# Antibody Fv variants against a bacterial DUF190 domain-containing protein

The binder covers a largely helical surface of a bacterial DUF190 domain-containing protein. Its heavy chain lies across two helical stretches that mix polar, charged and hydrophobic side chains, while its light chain meets charged loops beside them.

Target sequence: MKEYTLYVGLNDKDTKNQKISTIEAYKMVENTLLNNDVEGATIYEGRGIYKHENGIKIRETTLIIKTIMFDEKAENKYIDNLKRVVSILKTTLNQESVAVQVKDINSNLW

Starting Fv: VH: QVQLVQSGAEVKKPGASVKVSCKASGYTSTDYLMHWVRQAPGQGLEWMGYIVPSKNYTKYNEKFKGKATMTSDTSASTAYMELSSLRSDDTAVYYCARALDYDSRTAYYWGQGTTVTVSS VL: DIVMTQSPSTLSASVGDRVTITCKASQSVKKKLAWYQQKPGKAPKLLISDANKLVSGVPSRFSGSGSGTEFTLTISSLQPDDFATYFCQQNDSAPYTFGQGTKLEIK

Structure prediction before any mutation:
């Protein structure tokens, strides 16, 4: 089983400011996940910090999306679904990139 | 196989409005990004905006705010674009186009185009 | 808005020629550039995404290169079917603007 974590910053890549409200960003993320067959995820709100090449320090609200792939036989379909989610969110939130982390885990539903 | 089928050609008078439809077939997912692109006679292509039908989310080229209104009916797999207060310079072919799954900004599937003619 | 400028506006070439079309952006669009082919009376057809990624089903004689502000589309051996107008489009920042087009005439 694998856990996927997506880091979606809310600052617009061109203006360097957050243009969407955090509430609307949550709705967009939730709807995109559910509409792409990601049936379960937890969304956290974090505070991202970055240093640009020019030395400017950036602070932004980041949505952290954790989701678990339980069925390894459907791995390719699951990855395709997450790639579609990332592609949509990058466009609608005007992001340069979305960091994706993958971990091998032991997980069960009790 | 994905197809985008647009509504037929329209002839309108100045001041009228028109609603162009774009129906996706061969695909039932409602989670995609639909672009609209226009081409005036003998001219190049102009990006008008996109809609995400499943979210009722739109992004307009500022040039077309107030002129164009993009909507969708996800149960019918159909996107719409309404043009209001038509002028002669709104005469063009209007295309809907759908992105690839992994690149929602790049238009891969194209409708056949809808010619809108605005004349007195 | 990012202005996309294509050159040349019209290009005449013979079957078998190597043809190059350029597209310049008014600011960096990184690699977020697509190339389209359009034949008279038809919708555009995507040829290349992300500056250099050939789309499945497009003949290998088409290739793209460039990054930042300058991009090229190359047809290595021109075929009769390649008569068309070619457009670049940046999709780095909305509005996702097109170049004005290059009409390729085969002679």
């Amino acid at each position: 089983m694998k856990e996927y974590t997506l880091y979606v910053g809310l600052n617009d890549k061109d203006t360097k400011n957050q243009k969407i409200s955090t509430i609307e960003a949550y709705k967009m993320v939730e709807n995109t996940l559910l509409n792409n067959d990601v049936e379960g995820a937890t969304i956290y709100e974090g505070r991202g910090i970055y240093k640009h090449e020019n030395g400017i320090k950036i602070r932004e609200t980041t949505l952290i999306i954790k989701t678990i792939m339980f069925d390894e036989k459907a791995e390719n379909k699951y990855i395709d679904n997450l790639k579609r989610v990332v592609s949509i969110l990058k466009t609608t939130l005007n992001q340069e990139s979305v960091a994706v982390q993958v971990k091998d885990i032991n997980s069960n539903l009790w | 196989q994905v197809q985008l089928v647009q509504s037929g050609a329209e002839v309108k008078k100045p001041g009228a409005s028109v609603k162009v439809s774009c129906k996706a077939s061969g695909y039932t997912s409602t989670d995609y990004l639909m672009h609209w692109v226009r081409q005036a006679p003998g001219q190049g292509l102009e990006w008008m905006g996109y809609i995400v039908p499943s979210k009722n989310y739109t992004k307009y080229n500022e040039k077309f705010k107030g002129k164009a209104t993009m909507t969708s009916d996800t149960s019918a797999s159909t996107a719409y674009m309404e043009l209001s207060s038509l002028r002669s310079d709104d005469t063009a072919v209007y295309y809907c186009a759908r992105a690839l799954d992994y690149d929602s900004r790049t238009a891969y599937y194209w409708g056949q185009g809808t010619t809108v003619t605005v004349s007195s | 808005d990012i202005v996309m400028t294509q050159s040349p506006s019209t290009l005449s070439a013979s079957v078998g020629d190597r043809v190059t079309i350029t597209c310049k952006a008014s600011q960096s669009v990184k690699k977020k550039l697509a190339w389209y082919q359009q034949k008279p009376g038809k919708a555009p057809k995507l040829l290349i995404s992300d500056a250099n990624k050939l789309v499945s089903g497009v003949p290998s004689r088409f290739s793209g290169s460039g990054s930042g502000t300058e991009f090229t589309l190359t047809i290595s051996s021109l075929q009769p079917d390649d008569f068309a107008t070619y457009f670049c489009q940046q999709n780095d920042s909305a509005p996702y603007t097109f170049g004005q087009g290059t009409k390729l005439e085969i002679k």

Every structure and outcome here reflects how a prediction model sees the interface, and none comes from an experiment. Numbering runs sequentially along each chain, not by an antibody scheme. Binder residues are marked heavy or light, and all others belong to the target. Each mutant is built from and compared with the template, the best design so far.

Mutant 1. Heavy Y102L/R105K ranks far worse than the starting Fv. In the template's CDR-H3, heavy Y102 hydrogen-bonds to target D80 and rests against D80 and K83, while heavy R105 bonds to T91 and the backbone of K90 and Q95. The mutant cannot be placed reliably, so its contacts are unknown and neither edit can be singled out.

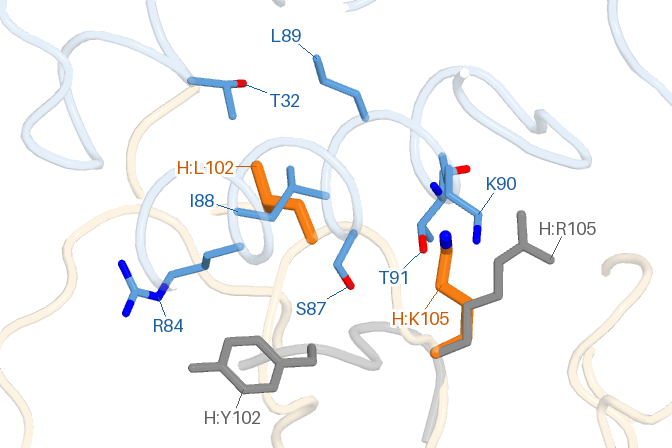
Heavy Y102L/R105K laid onto the template's pose near target R84, S87, K90 and T91, with old side chains gray, new ones orange and target residues blue. Only one of the repeated predictions is pictured each time, with dashes for its possible hydrogen bonds; only those that persist from model to model count as bonds in the text.

Mutant 2. Heavy S104G leaves the ranking about where it was. Glycine keeps a backbone hydrogen bond to target S87 but gives up the serine's other bonds to S87 and T91. The hydroxyl therefore seems to add little.

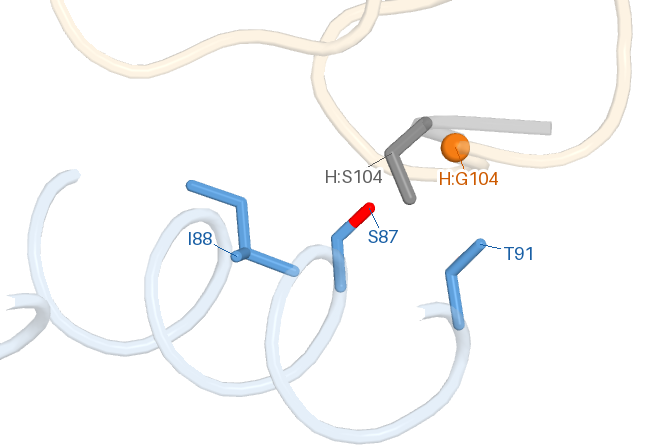
Heavy S104G beside target S87, I88 and T91.

Mutant 3. Heavy K55Q is predicted to bind far more tightly and becomes the template. This CDR-H2 position keeps its hydrogen bond to target T32 and its contact with N31, but no longer packs against M28 or T32. Heavy Y50 gains a bond to the T91 backbone. A neutral amide may suit this helix, which carries K27, by bonding to T32 without bringing in a positive charge.

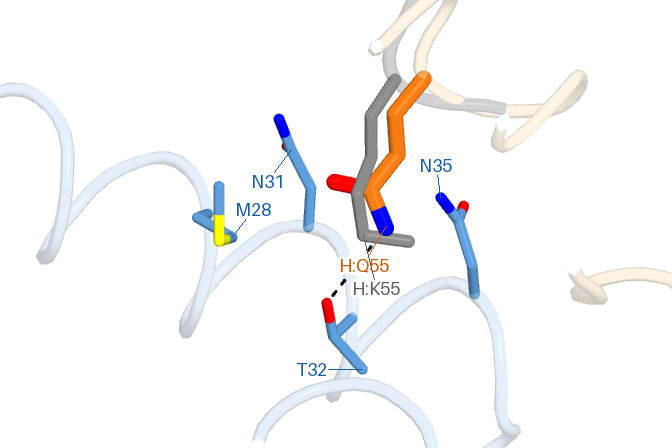
Heavy K55Q with target M28, N31, T32 and N35.

Mutant 4. Heavy Y50W/N56S ranks better, and both CDR-H2 edits are carried forward. Tryptophan lies against target T91 and T92 as tyrosine did, without the bond to the T91 backbone, and heavy R105 regains a bond to the Q95 backbone. Heavy position 56 has no lasting contact before or after. The contacts do not clearly explain the gain.

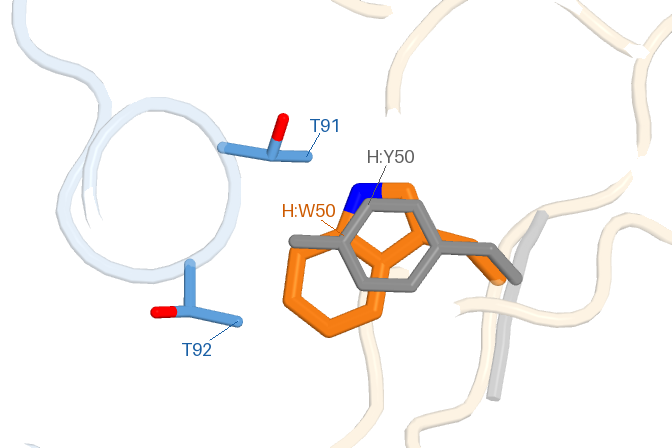
Heavy Y50W next to target T91 and T92.

Mutant 5. With heavy Y32F, predicted binding is essentially unchanged. Either ring at this CDR-H1 position only grazes target I88, so the hydroxyl appears to have little to do in this template.

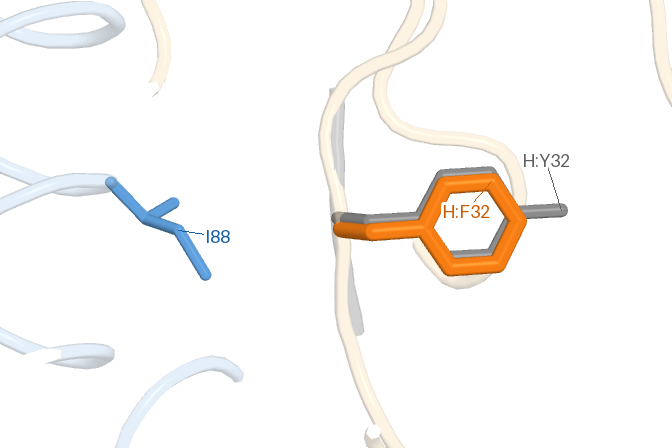
Heavy Y32F near target I88.

Mutant 6. Heavy D103T ranks far worse. The aspartate bonds to target S87 through its backbone, whereas threonine hardly reaches that residue, and heavy R105 loses its bond to Q95. Although heavy S104 gains hydrogen bonds, the branched side chain or the lost charge may disturb how CDR-H3 sits.

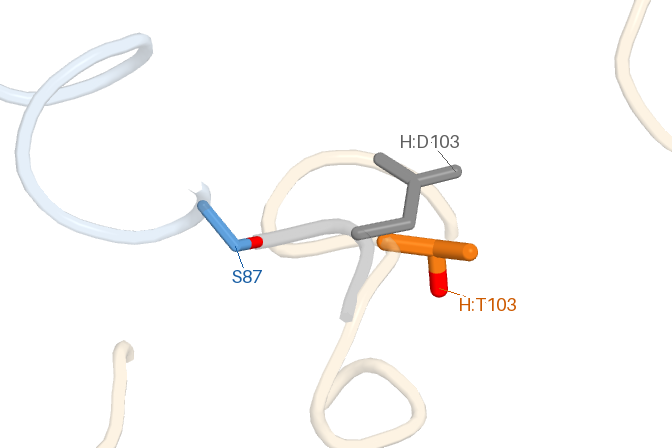
Heavy D103T beside target S87.

Mutant 7. Heavy S29R with light D92G ranks level with the template. The arginine, in CDR-H1, gains a salt bridge to target D37 but presses against the like-charged R84. The glycine, in CDR-L3, drops a salt bridge to K13 along with repulsion from D14 and E96. Gains and losses may cancel within or between the edits.

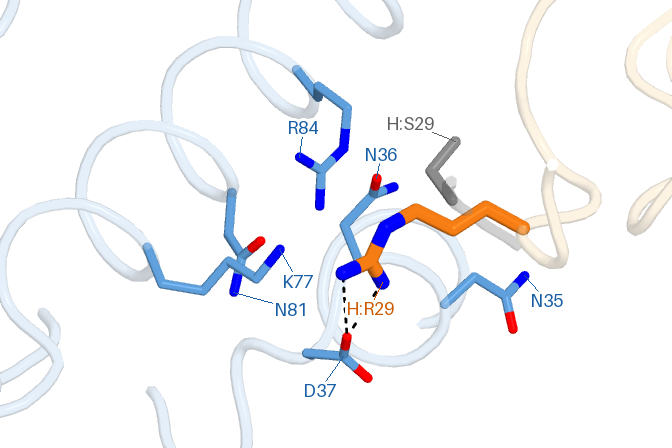
Heavy S29R among target N36, D37 and R84.

Mutant 8. Weaker binding is predicted for heavy R105H. Arginine hydrogen-bonds to target N94 and the backbone of K90 and Q95, while histidine engages only T91. The shorter side chain probably cannot span the end of the helix and the loop that follows.

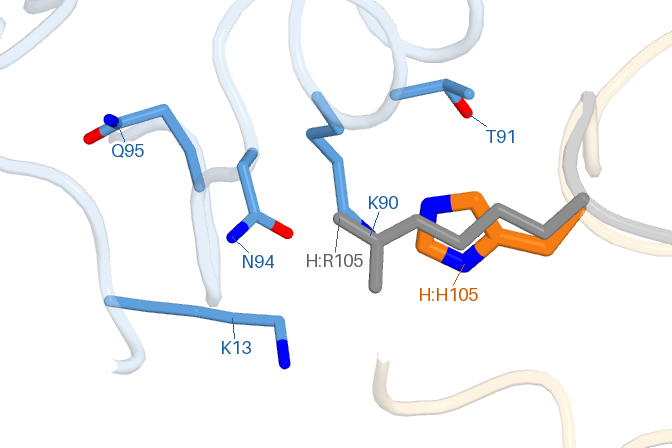
Heavy R105H with target K90, T91, N94 and Q95.

Mutant 9. Heavy Y102S/R105T ranks worse. Serine loses the tyrosine's bond to target D80 and its packing along D80, K83 and R84. Threonine still touches T91 but makes none of the arginine's hydrogen bonds. Either shortening could account for the drop.

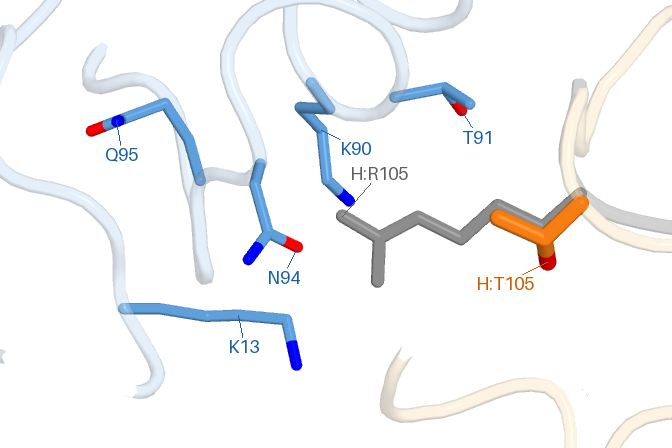
Heavy R105T near target K90, T91, N94 and Q95.

Mutant 10. Heavy S104N with light S93Y is predicted to bind more weakly. Asparagine loses the bonds to target S87 and only brushes T91. Tyrosine exchanges hydrogen bonds to K13 and D14 for packing against D14. Both larger side chains displace polar contacts, and their costs cannot be separated.

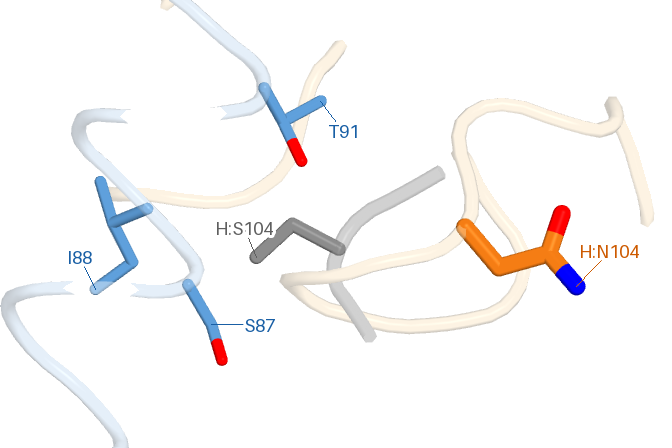
Heavy S104N beside target S87, I88 and T91.

Mutant 11. Heavy D31A/Q55L makes no clear difference to the ranking. Alanine retains only faint contact with target N35 and I88, while leucine packs against N31 and T32 without a hydrogen bond. Unless the edits offset each other, being uncharged may matter more at heavy position 55 than bonding to T32.

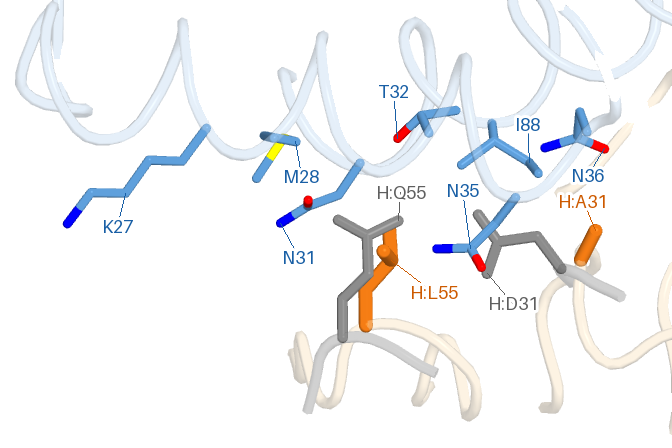
Heavy D31A/Q55L with target N31, T32, N35, N36 and I88.

Mutant 12. Heavy S29G/S104G ranks about the same as the template. Heavy position 29 stays at the fringe of the interface, and heavy G104 keeps the backbone bond to target S87. As in mutant 2, the serine side chain looks dispensable.

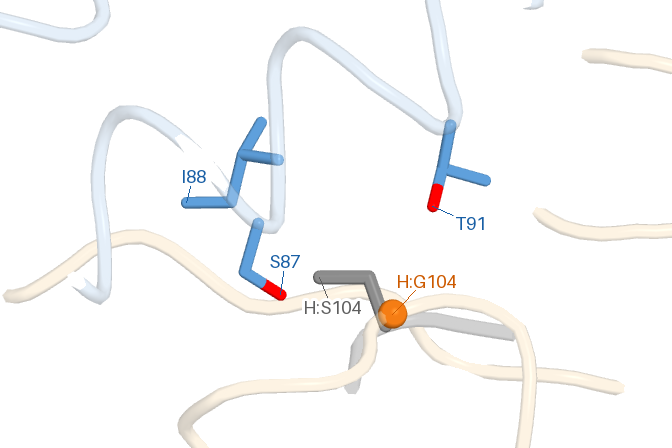
Heavy S104G near target S87, I88 and T91.

Mutant 13. Heavy S104R with light D92L is predicted to bind far more weakly. Arginine loses the bonds to target S87 and finds no stable partner, while leucine forfeits the salt bridge to K13. That bridge is also absent in mutant 7 at no net cost, which suggests, without proving, that the bulky arginine is the larger problem.

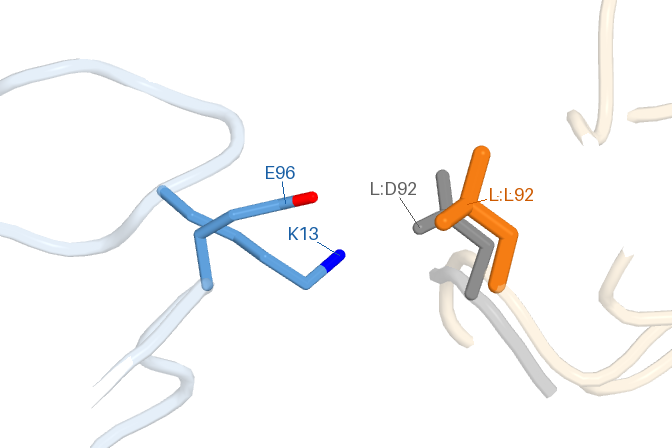
Light D92L beside target K13 and E96.

Mutant 14. Heavy W50Y/R105K ranks worse. Tyrosine keeps contact with target T91 but not T92. Lysine preserves the arginine's charge and T91 contact, yet loses the bonds to K90, N94 and Q95. Read alongside mutant 8, this suggests that the site favors arginine's several hydrogen-bond donors, although the edits are not separated here.

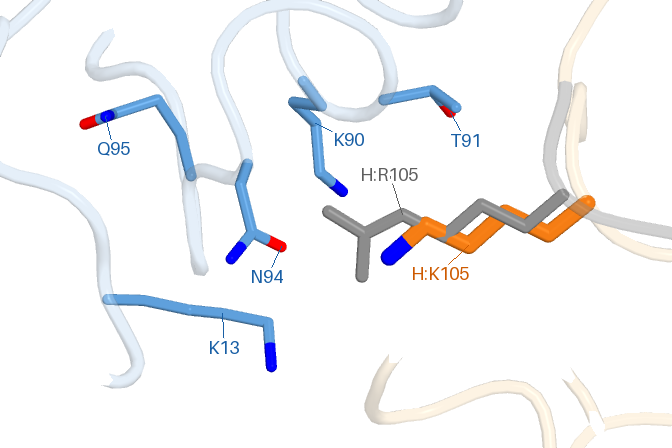
Heavy R105K with target K90, T91, N94 and Q95.

Mutant 15. Tighter binding is predicted for heavy W50Y/V52L, which becomes the template. Valine only skims target T92, whereas the longer leucine reaches the hydrophobic I88. The restored tyrosine bonds to the T91 backbone, and heavy Y57 gains a bond to the T92 backbone. The new nonpolar packing plausibly helps, but the gain belongs to the pair.

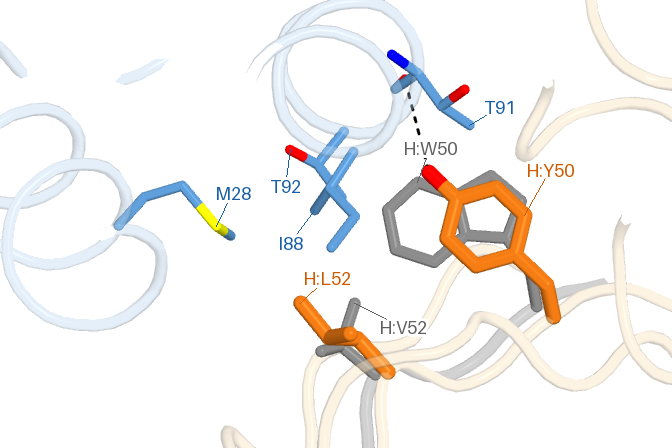
Heavy W50Y/V52L among target M28, I88, T91 and T92.

Mutant 16. Heavy L52E ranks worse. Glutamate loses the packing against target I88 and settles on no other partner, and heavy Y57 loses its bond to T92. A carboxylate is probably costly to bury beside this nonpolar patch.

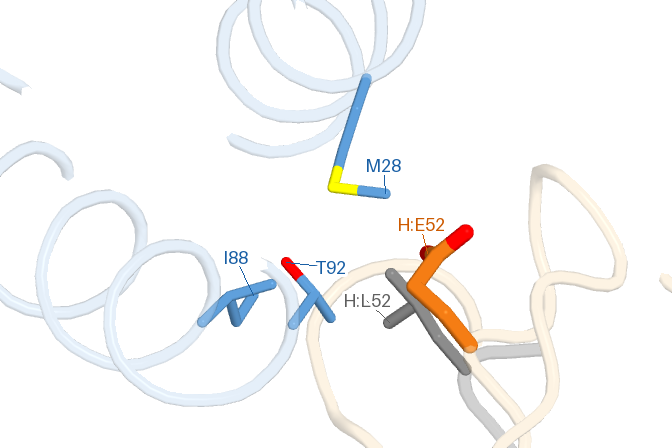
Heavy L52E near target M28, I88 and T92.

Mutant 17. Heavy Y32D/Y102V is predicted to bind much more weakly. In this template heavy Y32 leans on target R84, a contact that aspartate does not replace despite its opposite charge. Valine loses the bonds to D80 and S87 and scarcely meets K83. Removing both rings likely leaves this part of the helix poorly covered.

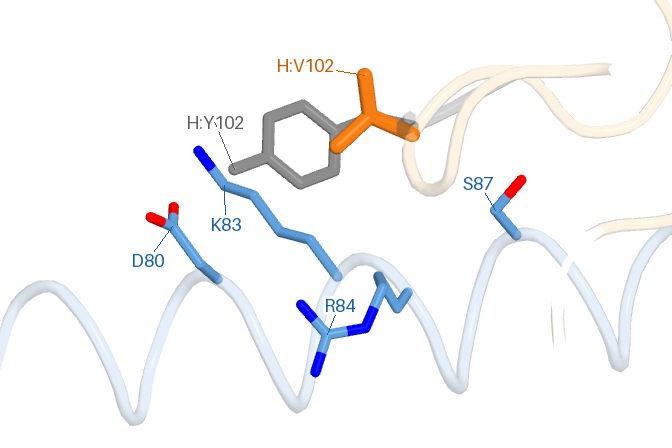
Heavy Y102V with target D80, K83, R84 and S87.

Mutant 18. Heavy D31L/S104W ranks far worse. Leucine keeps contact with target N35 but loses N36 and I88. Tryptophan packs against S87 and I88, yet heavy positions 102, 103 and 104 all lose their backbone bonds to S87. Its bulk may pry CDR-H3 off the helix, though the leucine could share the cost.

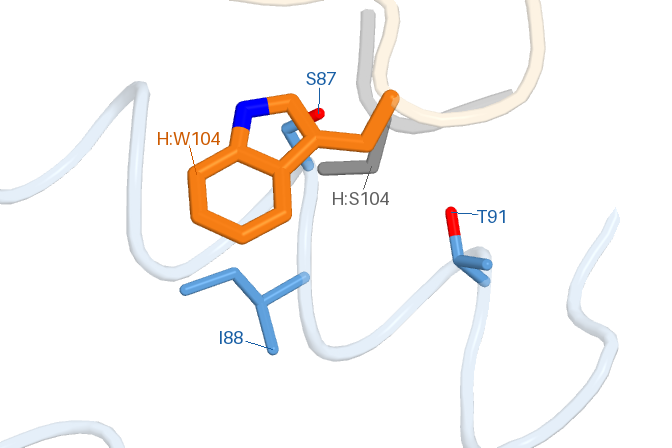
Heavy S104W beside target S87, I88 and T91.

The best design overall is mutant 15, which differs from the start by heavy V52L/K55Q/N56S. It ranks far better than the starting Fv, and its interface is predicted with confidence.

Final Fv: VH: QVQLVQSGAEVKKPGASVKVSCKASGYTSTDYLMHWVRQAPGQGLEWMGYILPSQSYTKYNEKFKGKATMTSDTSASTAYMELSSLRSDDTAVYYCARALDYDSRTAYYWGQGTTVTVSS VL: DIVMTQSPSTLSASVGDRVTITCKASQSVKKKLAWYQQKPGKAPKLLISDANKLVSGVPSRFSGSGSGTEFTLTISSLQPDDFATYFCQQNDSAPYTFGQGTKLEIK

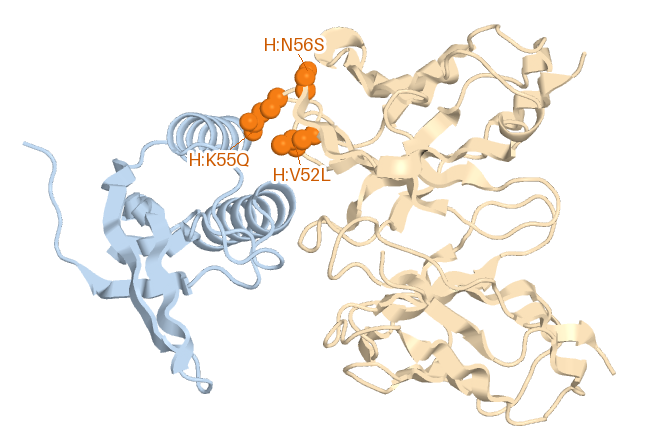
The final complex, with the target pale blue, the binder pale orange and the side chains of heavy V52L/K55Q/N56S as orange spheres.

## What this target wants from a binder

The predictions favor a CDR-H3 whose backbone lies close against target S87. That goes with tyrosine at heavy 102 to cover D80 and K83, aspartate at heavy 103, and a small serine or glycine at heavy 104. Heavy 105 does best as arginine, reaching K90, N94 and Q95.

In CDR-H2 they favor an uncharged residue such as glutamine at heavy 55 beside target N31 and T32, a hydrophobic leucine at heavy 52 against I88, and an aromatic ring at heavy 50 over T91. Light D92 and light S93 add polar contacts to K13 and D14, though no mutant tests either alone.

The predictions disfavor lysine at heavy 55, glutamate at heavy 52, threonine at heavy 103 and histidine at heavy 105. On the evidence of paired edits only, they also argue against lysine or threonine at heavy 105, losing the ring at heavy 102 and adding bulk at heavy 104.